Biochemist: An aspartate sits in a loop of our target, the ribonuclease VapC from Actinomycetota, and a nanobody is modelled against the surface around it.

The target sequence is: MIRYLVDSSLWIPILRGDADVKQRLSMLANAPASFVTCGPVQAELAAGRNERNSRAIDAIVRGLPSLALPSADSFIHAGELFAQARAARTPVRGIMDCLTALIAGAHRDVILIHRDKDFDSLGALHDFGAESWR

The starting nanobody is: DVQLVESGGGLVQPGGSLRLSCAASGDSVSNFLMGWYRQAPGKQRELVATIKRDGNKYYADSVKGRFTISRDNAKNTVYLQMNSLRPEDTAVYYCNARKSPYYGNPGDYWGQGTLVTVSS

Here is the predicted structure of the unmutated complex.
């Protein structure tokens, strides 16, 4: 059974009313699949909270199972991955996506779904399941 | 432990082609993010191409359209087909195998390298 880790790059369009992303995500909700979140995604969504989206954000950040980083060492590994991407001339914009990629890579049954090319860049350097919706 | 042995390097004229091989032992190449890196004299090692476990591929901008990474699971071998070679492609080419540190035995394995020289 696949667990889909949904990146904020898909949640944010959904919250803005993008019917195509919402419909595509709802088609994945058929068994045998489920949705999960993680701290970096929760933080990014919470940072964008306003009066219009508050209930929808709560359903996501508090209503989905959240995958954890394995240890405090994961923050060091995220920094290392960020530096590797820069050294490989495929830099990413921030360490949050590195943390998300590390969380996804900790689980065989997890596929990160996203619309952010930074995850394509990280996929060249770190072993995690991903599906780009670009 | 995984052992990686590169072969196929050599001297070639500009515009020529070479095919590099990376033979793996100790585990299947299908279990890793497999890659080719290169290091020219006096420069830092740089990413050339990778192939993910699902078969998706990445190429550095400097080699797109000229190089092709591929994997033969039956031979437990990864290839780099290099076409339209240029003098700036001159480097030692290294095979790399990576597996997530959170998943079984983590791995970051390197071969010994194979020299490619592109010169008139």
């Amino acid at each position: 059974m696949i667990r889909y880790l949904v990146d904020s790059s898909l949640w944010i369009p959904i919250l803005r009313g993008d019917a195509d992303v919402k419909q595509r995500l709802s088609m994945l909700a058929n068994a045998p699949a489920s949705f999960v979140t993680c701290g970096p995604v929760q933080a990014e969504l919470a940072a964008g909270r306003n009066e219009r989206n508050s209930r929808a954000i709560d359903a996501i950040v508090r209503g989905l199972p959240s995958l954890a980083l394995p240890s405090a060492d994961s923050f060091i590994h995220a920094g290392e991955l960020f530096a590797q991407a820069r050294a490989a001339r495929t830099p990413v914009r921030g360490i949050m996506d590195c943390l998300t990629a590390l969380i996804a890579g900790a689980h065989r049954d997890v596929i990160l779904i996203h619309r952010d090319k930074d995850f394509d860049s990280l996929g060249a350097l770190h072993d995690f399941g991903a599906e780009s919706w670009r | 432990d995984v052992q990686l042995v590169e072969s196929g390097g050599g001297l070639v004229q500009p515009g020529g082609s070479l095919r590099l091989s990376c033979a793996a032992s100790g585990d299947s190449v299908s279990n890793f993010l497999m890659g080719w890196y290169r290091q020219a004299p006096g420069k830092q090692r740089e990413l050339v191409a990778t192939i993910k476990r699902d078969g998706n591929k990445y190429y550095a901008d400097s080699v797109k359209g000229r190089f092709t990474i591929s994997r033969d699971n039956a031979k437990n071998t990864v290839y780099l087909q290099m076409n339209s070679l240029r003098p700036e492609d001159t480097a030692v080419y290294y095979c790399n195998a990576r597996k997530s540190p959170y998943y079984g035995n983590p791995g970051d394995y390197w071969g010994q390298g194979t020299l490619v020289t592109v010169s008139s």

How do they meet?

Structural biologist: That aspartate is Asp127, numbering each chain sequentially rather than by an antibody scheme. It forms a salt bridge with the binder's Arg53, while other binder residues cover the target's Gly123 to His126 and reach Ala88, Gly105 and Arg108. The structures are computed, so every effect on binding is a prediction, not a measurement. Each variant is made from the best design so far, the reference, and compared with it.

Biochemist: What does K52Y do in CDR2?

Structural biologist: The modelled interface deteriorates sharply. The binder's Lys52 rests against the target's Gly123, and with tyrosine no reliable binding arrangement emerges. A rigid ring may fit poorly where a flexible, charged chain lies.

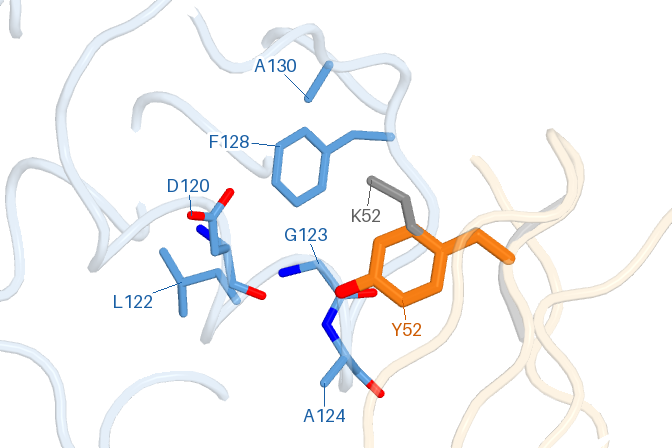
K52Y overlaid on the reference pose, with the old side chain gray, the new one orange and target residues, including Gly123 and Ala130, blue. The close-ups each come from a single predicted structure, whose polar contacts are dashed; the text goes by what most predictions agree on, which may be fewer bonds.

Biochemist: And S100T, in CDR3?

Structural biologist: Predicted affinity is lower. Serine hydrogen-bonds to the target's Gly105 backbone and touches Asp127; threonine meets His126 instead. The binder shifts, bringing its Pro106 against the target's His77, perhaps because the added methyl lacks room.

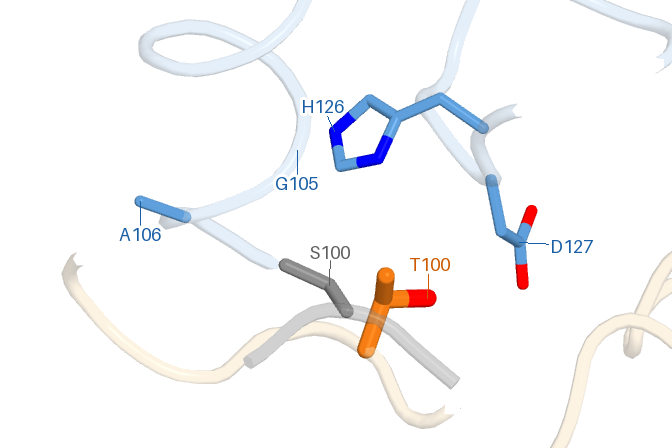
S100T with the target's Gly105, His126 and Asp127.

Biochemist: What about R98I in the same loop?

Structural biologist: Predicted affinity is far lower. Arginine donates a hydrogen bond to the target's Leu125 backbone, which isoleucine's side chain cannot do, and the variant has no dependable placement.

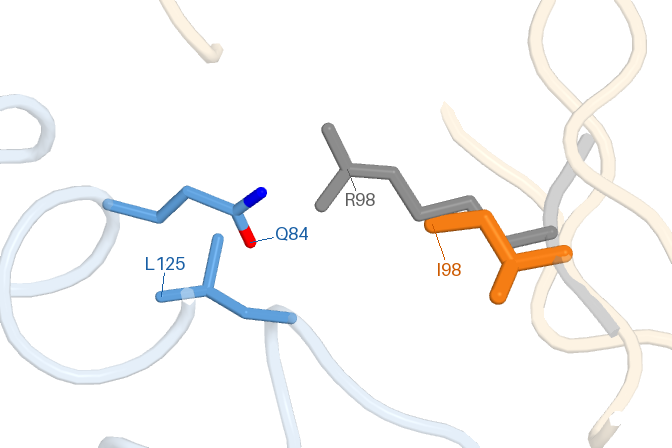
R98I with the target's Gln84 and Leu125.

Biochemist: How does L33T fare in CDR1?

Structural biologist: It brings a large deterioration in the modelled interface. Leucine lies against the target's Leu125 and His126. Threonine, shorter and more polar, probably cannot fill that space, and the docking becomes uncertain.

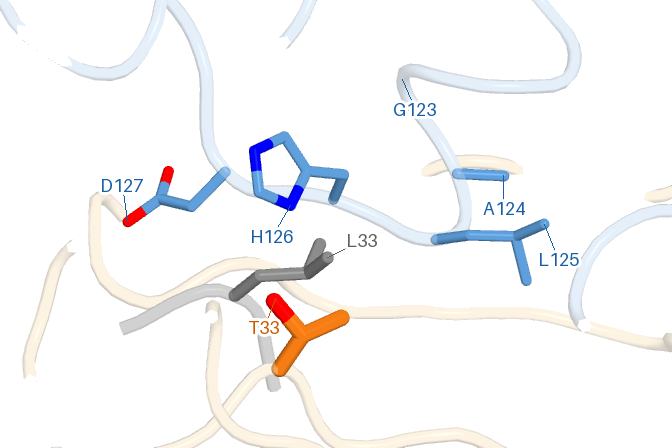
L33T with the target's Gly123 through Asp127.

Biochemist: And Y58E in CDR2?

Structural biologist: The modelled interface deteriorates severely. Tyrosine covers the target's Thr90 and Ala124, whereas glutamate yields no convincing complex. Those small, uncharged residues presumably suit a ring better than a carboxylate.

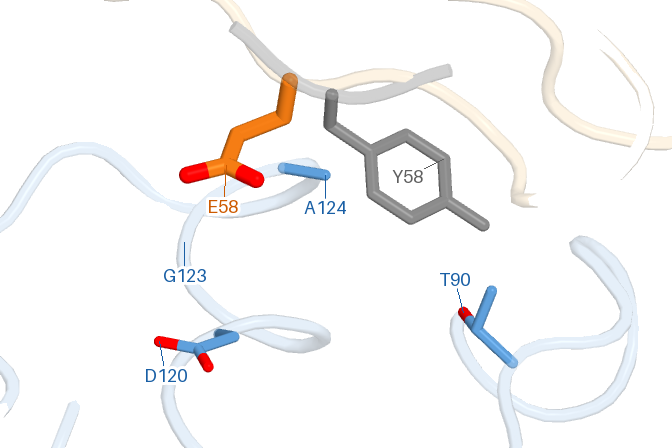
Y58E with the target's Thr90, Asp120 and Ala124.

Biochemist: What comes of S28T+P106H+G107P, across CDR1 and CDR3?

Structural biologist: Lower predicted affinity. None of these positions holds a lasting target contact before or after. The binder's Lys52 gains contact with the target's Asp127, but Ser100 loses its hydrogen bond to the target's Gly105. Moving a proline could reshape CDR3, though no single mutation can be blamed.

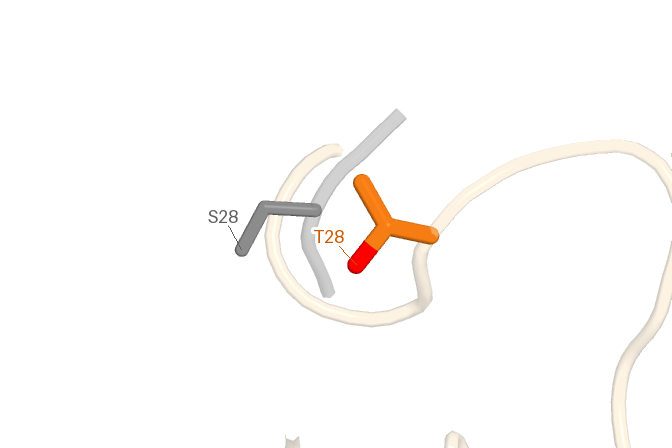
S28T, with no target residue near enough to draw.

Biochemist: What happens with K52L?

Structural biologist: Predicted affinity is much lower. Lysine's contact with the target's Gly123 gives way to an unresolved pose. Leucine and tyrosine both remove a positive charge and a flexible reach, so either property may matter.

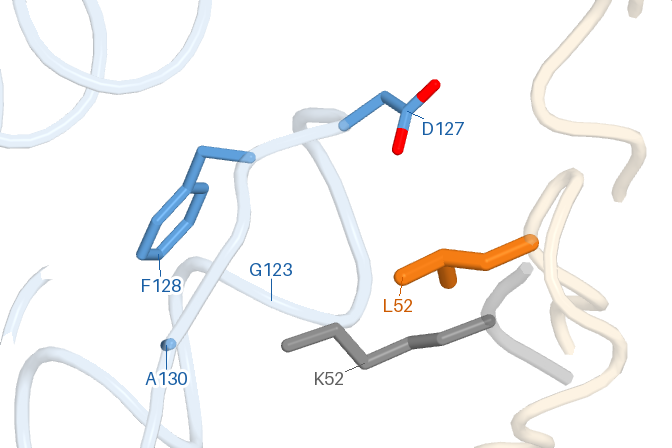
K52L with the target's Gly123, Phe128 and Ala130.

Biochemist: And Y103D in CDR3?

Structural biologist: The modelled interface improves. Tyrosine leans on the target's Arg108, while aspartate forms a salt bridge with it, apparently outweighing the nearby negative charge of Asp127. Arg108 also gains a hydrogen bond with the binder's Asn31 backbone and contact with its Arg53. This variant becomes the reference.

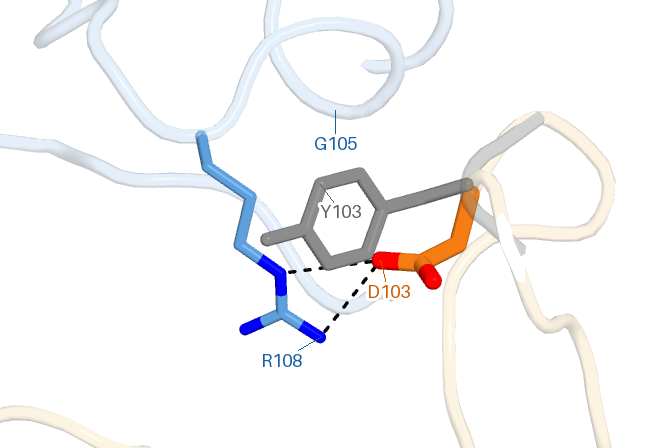
Y103D with the target's Gly105 and Arg108.

Biochemist: How does R53K+R98K+D103G compare with that?

Structural biologist: Its predicted affinity is lower. Lys53 keeps the salt bridge to the target's Asp127, but Lys98 only grazes the target, losing the hydrogen bond to Leu125. Gly103 gives up the bridge to the target's Arg108, which trades the binder's Asn31 for Tyr102 as a hydrogen-bond partner. Any of these losses could contribute.

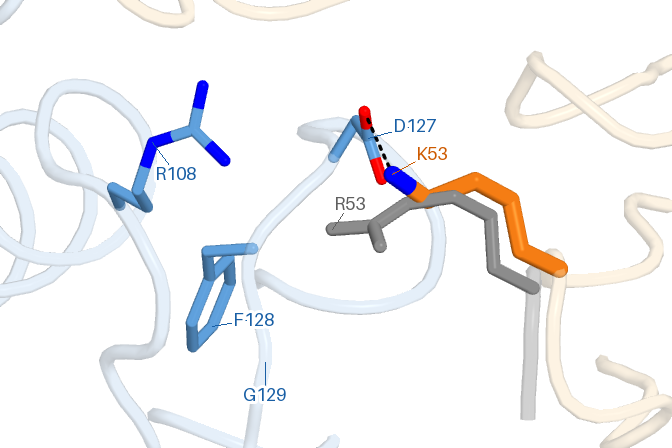
R53K with the target's Arg108 and Asp127.

Biochemist: What about N105A in CDR3?

Structural biologist: The modelled interface deteriorates. Neither asparagine nor alanine consistently touches the target, so the contacts leave this unexplained.

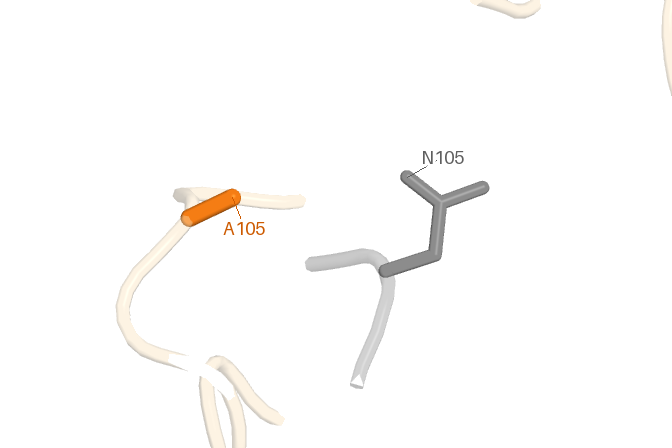
N105A, with the reference overlaid on the new pose and no target residue near enough to draw.

Biochemist: And Y102R, also in CDR3?

Structural biologist: Predicted affinity is lower. In this reference, tyrosine spreads over the target's Pro70, Ser71, Ser74, His77, Leu102 and Ala106, hydrogen-bonding to Ser74 and His77. Arginine reaches only Ala106 and His107. The binder's Ser100 gains a bond to the target's Asp127 backbone, but its Asp103 and Asn31 both release the target's Arg108, which probably adds to the cost.

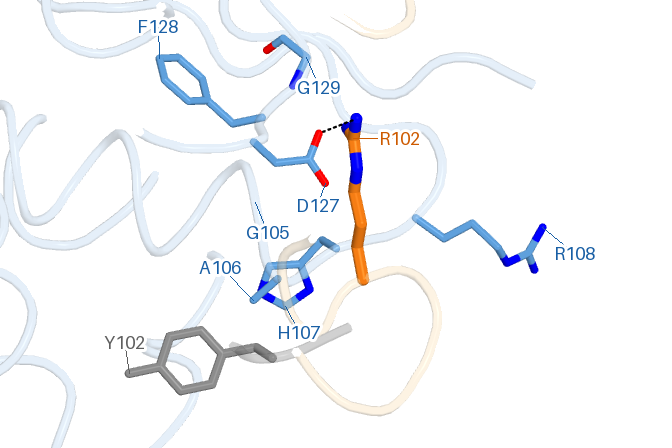
Y102R with the target's Ala106, His107 and Arg108, the reference overlaid on the new pose.

Biochemist: What does L33N+R53A+D103G do?

Structural biologist: The modelled interface deteriorates greatly, leaving no credible pose. Gone are the leucine that lies on the target's Leu125 to Asp127 and the charges that pair with Asp127 and Arg108. Their separate shares cannot be told apart here.

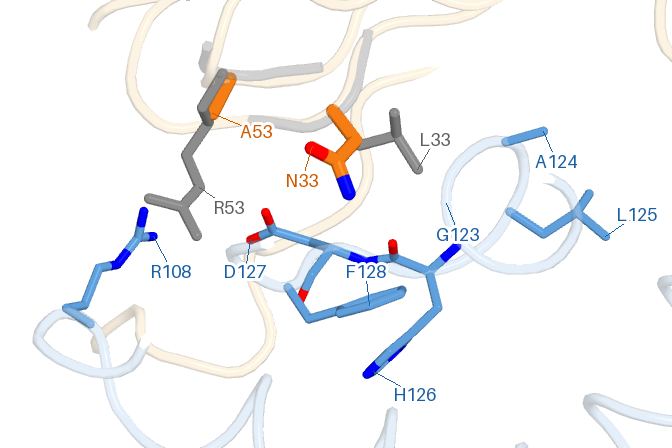
L33N+R53A overlaid on the reference pose, with the target's Arg108, Leu125 and Asp127.

Biochemist: And D103S?

Structural biologist: Predicted affinity is essentially unchanged, and the reference keeps aspartate. Serine loses the salt bridge to the target's Arg108, but the binder's Lys99 also no longer sits near that like charge. These effects may cancel, or the earlier gain may owe more to removing tyrosine than to the bridge.

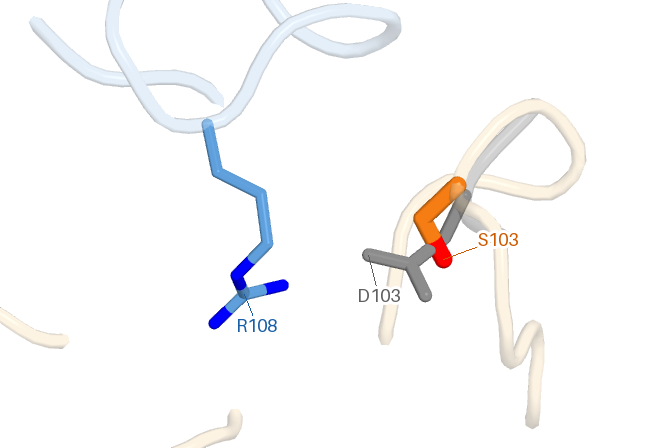
D103S with the target's Arg108.

Biochemist: How about T50Y in CDR2?

Structural biologist: Predicted affinity is far lower. Threonine hydrogen-bonds to the target's Ala124 backbone. Tyrosine carries its hydroxyl much farther out and is probably too bulky, and the binder finds no settled position.

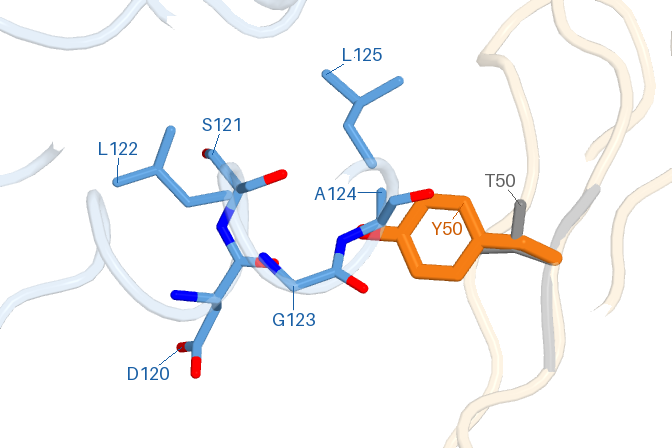
T50Y overlaid on the reference pose, with the target's Asp120 through Leu125.

Biochemist: What follows from L33I?

Structural biologist: A steep deterioration of the modelled interface. Leucine fits against the target's Leu125, His126 and Asp127, yet its isomer cannot be placed with confidence. Isoleucine and threonine both branch next to the backbone, suggesting that shape matters beyond hydrophobicity.

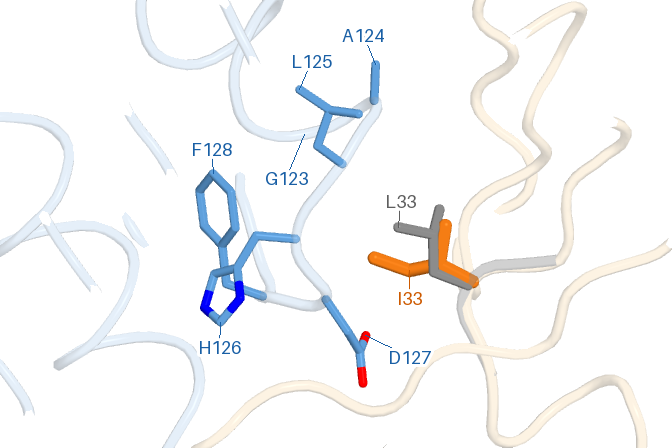
L33I overlaid on the reference pose, with the target's Leu125, His126 and Asp127.

Biochemist: And K52R?

Structural biologist: Predicted affinity is higher. Arginine keeps the contact with the target's Gly123 and adds a hydrogen bond to the Ala130 backbone. Unlike tyrosine or leucine, it stays positive and flexible, and its longer reach seems useful. The reference now carries K52R+Y103D.

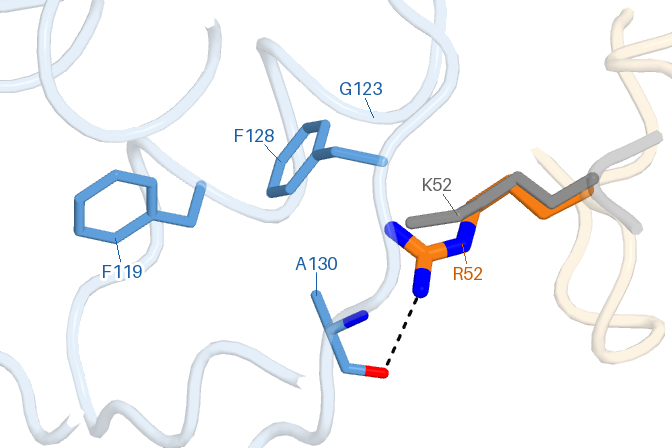
K52R with the target's Gly123, Phe128 and Ala130.

Biochemist: What about R98I+Y102R+N105A?

Structural biologist: The modelled interface improves, making this the reference. Ile98 loses the hydrogen bond to the target's Leu125 and only brushes the surface, while Ala105 stays out of contact. Arg102 leaves tyrosine's patch around the target's Ser74 and His77 to form a salt bridge with Asp127, touch Phe128 and bond backbone to backbone with Gly105.

The binder's Arg52 swaps its bond to the target's Ala130 for bonds to the Gly123 and Phe128 backbones. Its Tyr58 bonds to the target's Ala88 backbone, and its Arg53 loses some packing on Asp127 but escapes the like charge of Arg108. Each mutation alone lowers predicted affinity in an earlier reference, so they may cooperate in rearranging CDR3, possibly helped by Arg52.

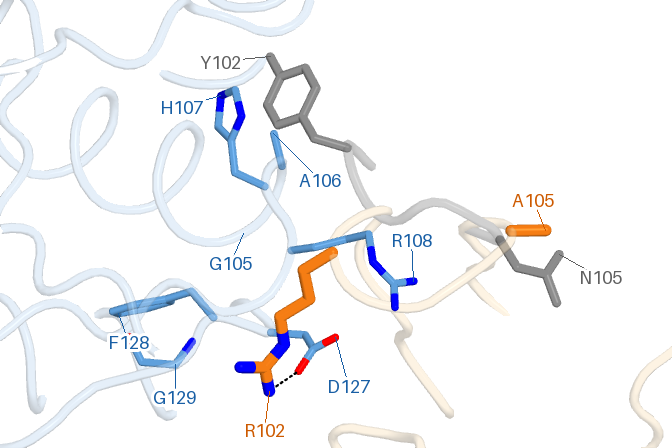
Y102R+N105A with the target's Gly105, Asp127 and Phe128, the previous reference overlaid on the new pose.

Biochemist: Which design is best overall?

Structural biologist: The one carrying K52R+R98I+Y102R+Y103D+N105A. Its predicted affinity is far higher than the starting design's, and its interface is modelled with confidence.

Its sequence is: DVQLVESGGGLVQPGGSLRLSCAASGDSVSNFLMGWYRQAPGKQRELVATIRRDGNKYYADSVKGRFTISRDNAKNTVYLQMNSLRPEDTAVYYCNAIKSPRDGAPGDYWGQGTLVTVSS

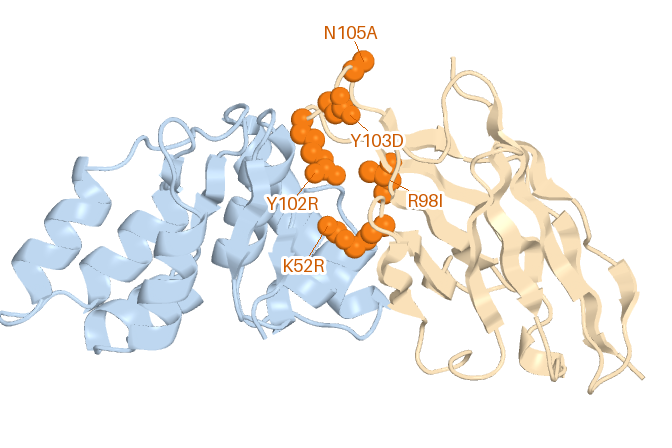
The final complex, with the target pale blue, the binder pale orange and side chains that differ from the start as orange spheres.

Biochemist: So what does this target want from a binder?

Structural biologist: The predictions favor hydrogen bonds to its exposed backbone and positive charge around its Asp127. On the binder, that means Arg53 and Arg102 for salt bridges, a long, positive side chain at 52, and small hydroxyl residues, Thr50 and Ser100, to bond with the target's Ala124 and Gly105. The binder's Leu33 supplies packing on the target's Leu125 and His126, its Tyr58 on Thr90 and Ala124, and its framework Leu47 on Ala88. At binder position 103, aspartate and serine do about equally well, and Asp103 is not among the final contacts.

The predictions disfavor beta-branching at binder position 33, bulk at 50, tyrosine or leucine at 52, glutamate at 58 and threonine at 100. Ile98, Arg102 and Ala105 are favored as a set in the Arg52 background, with no support for introducing them singly.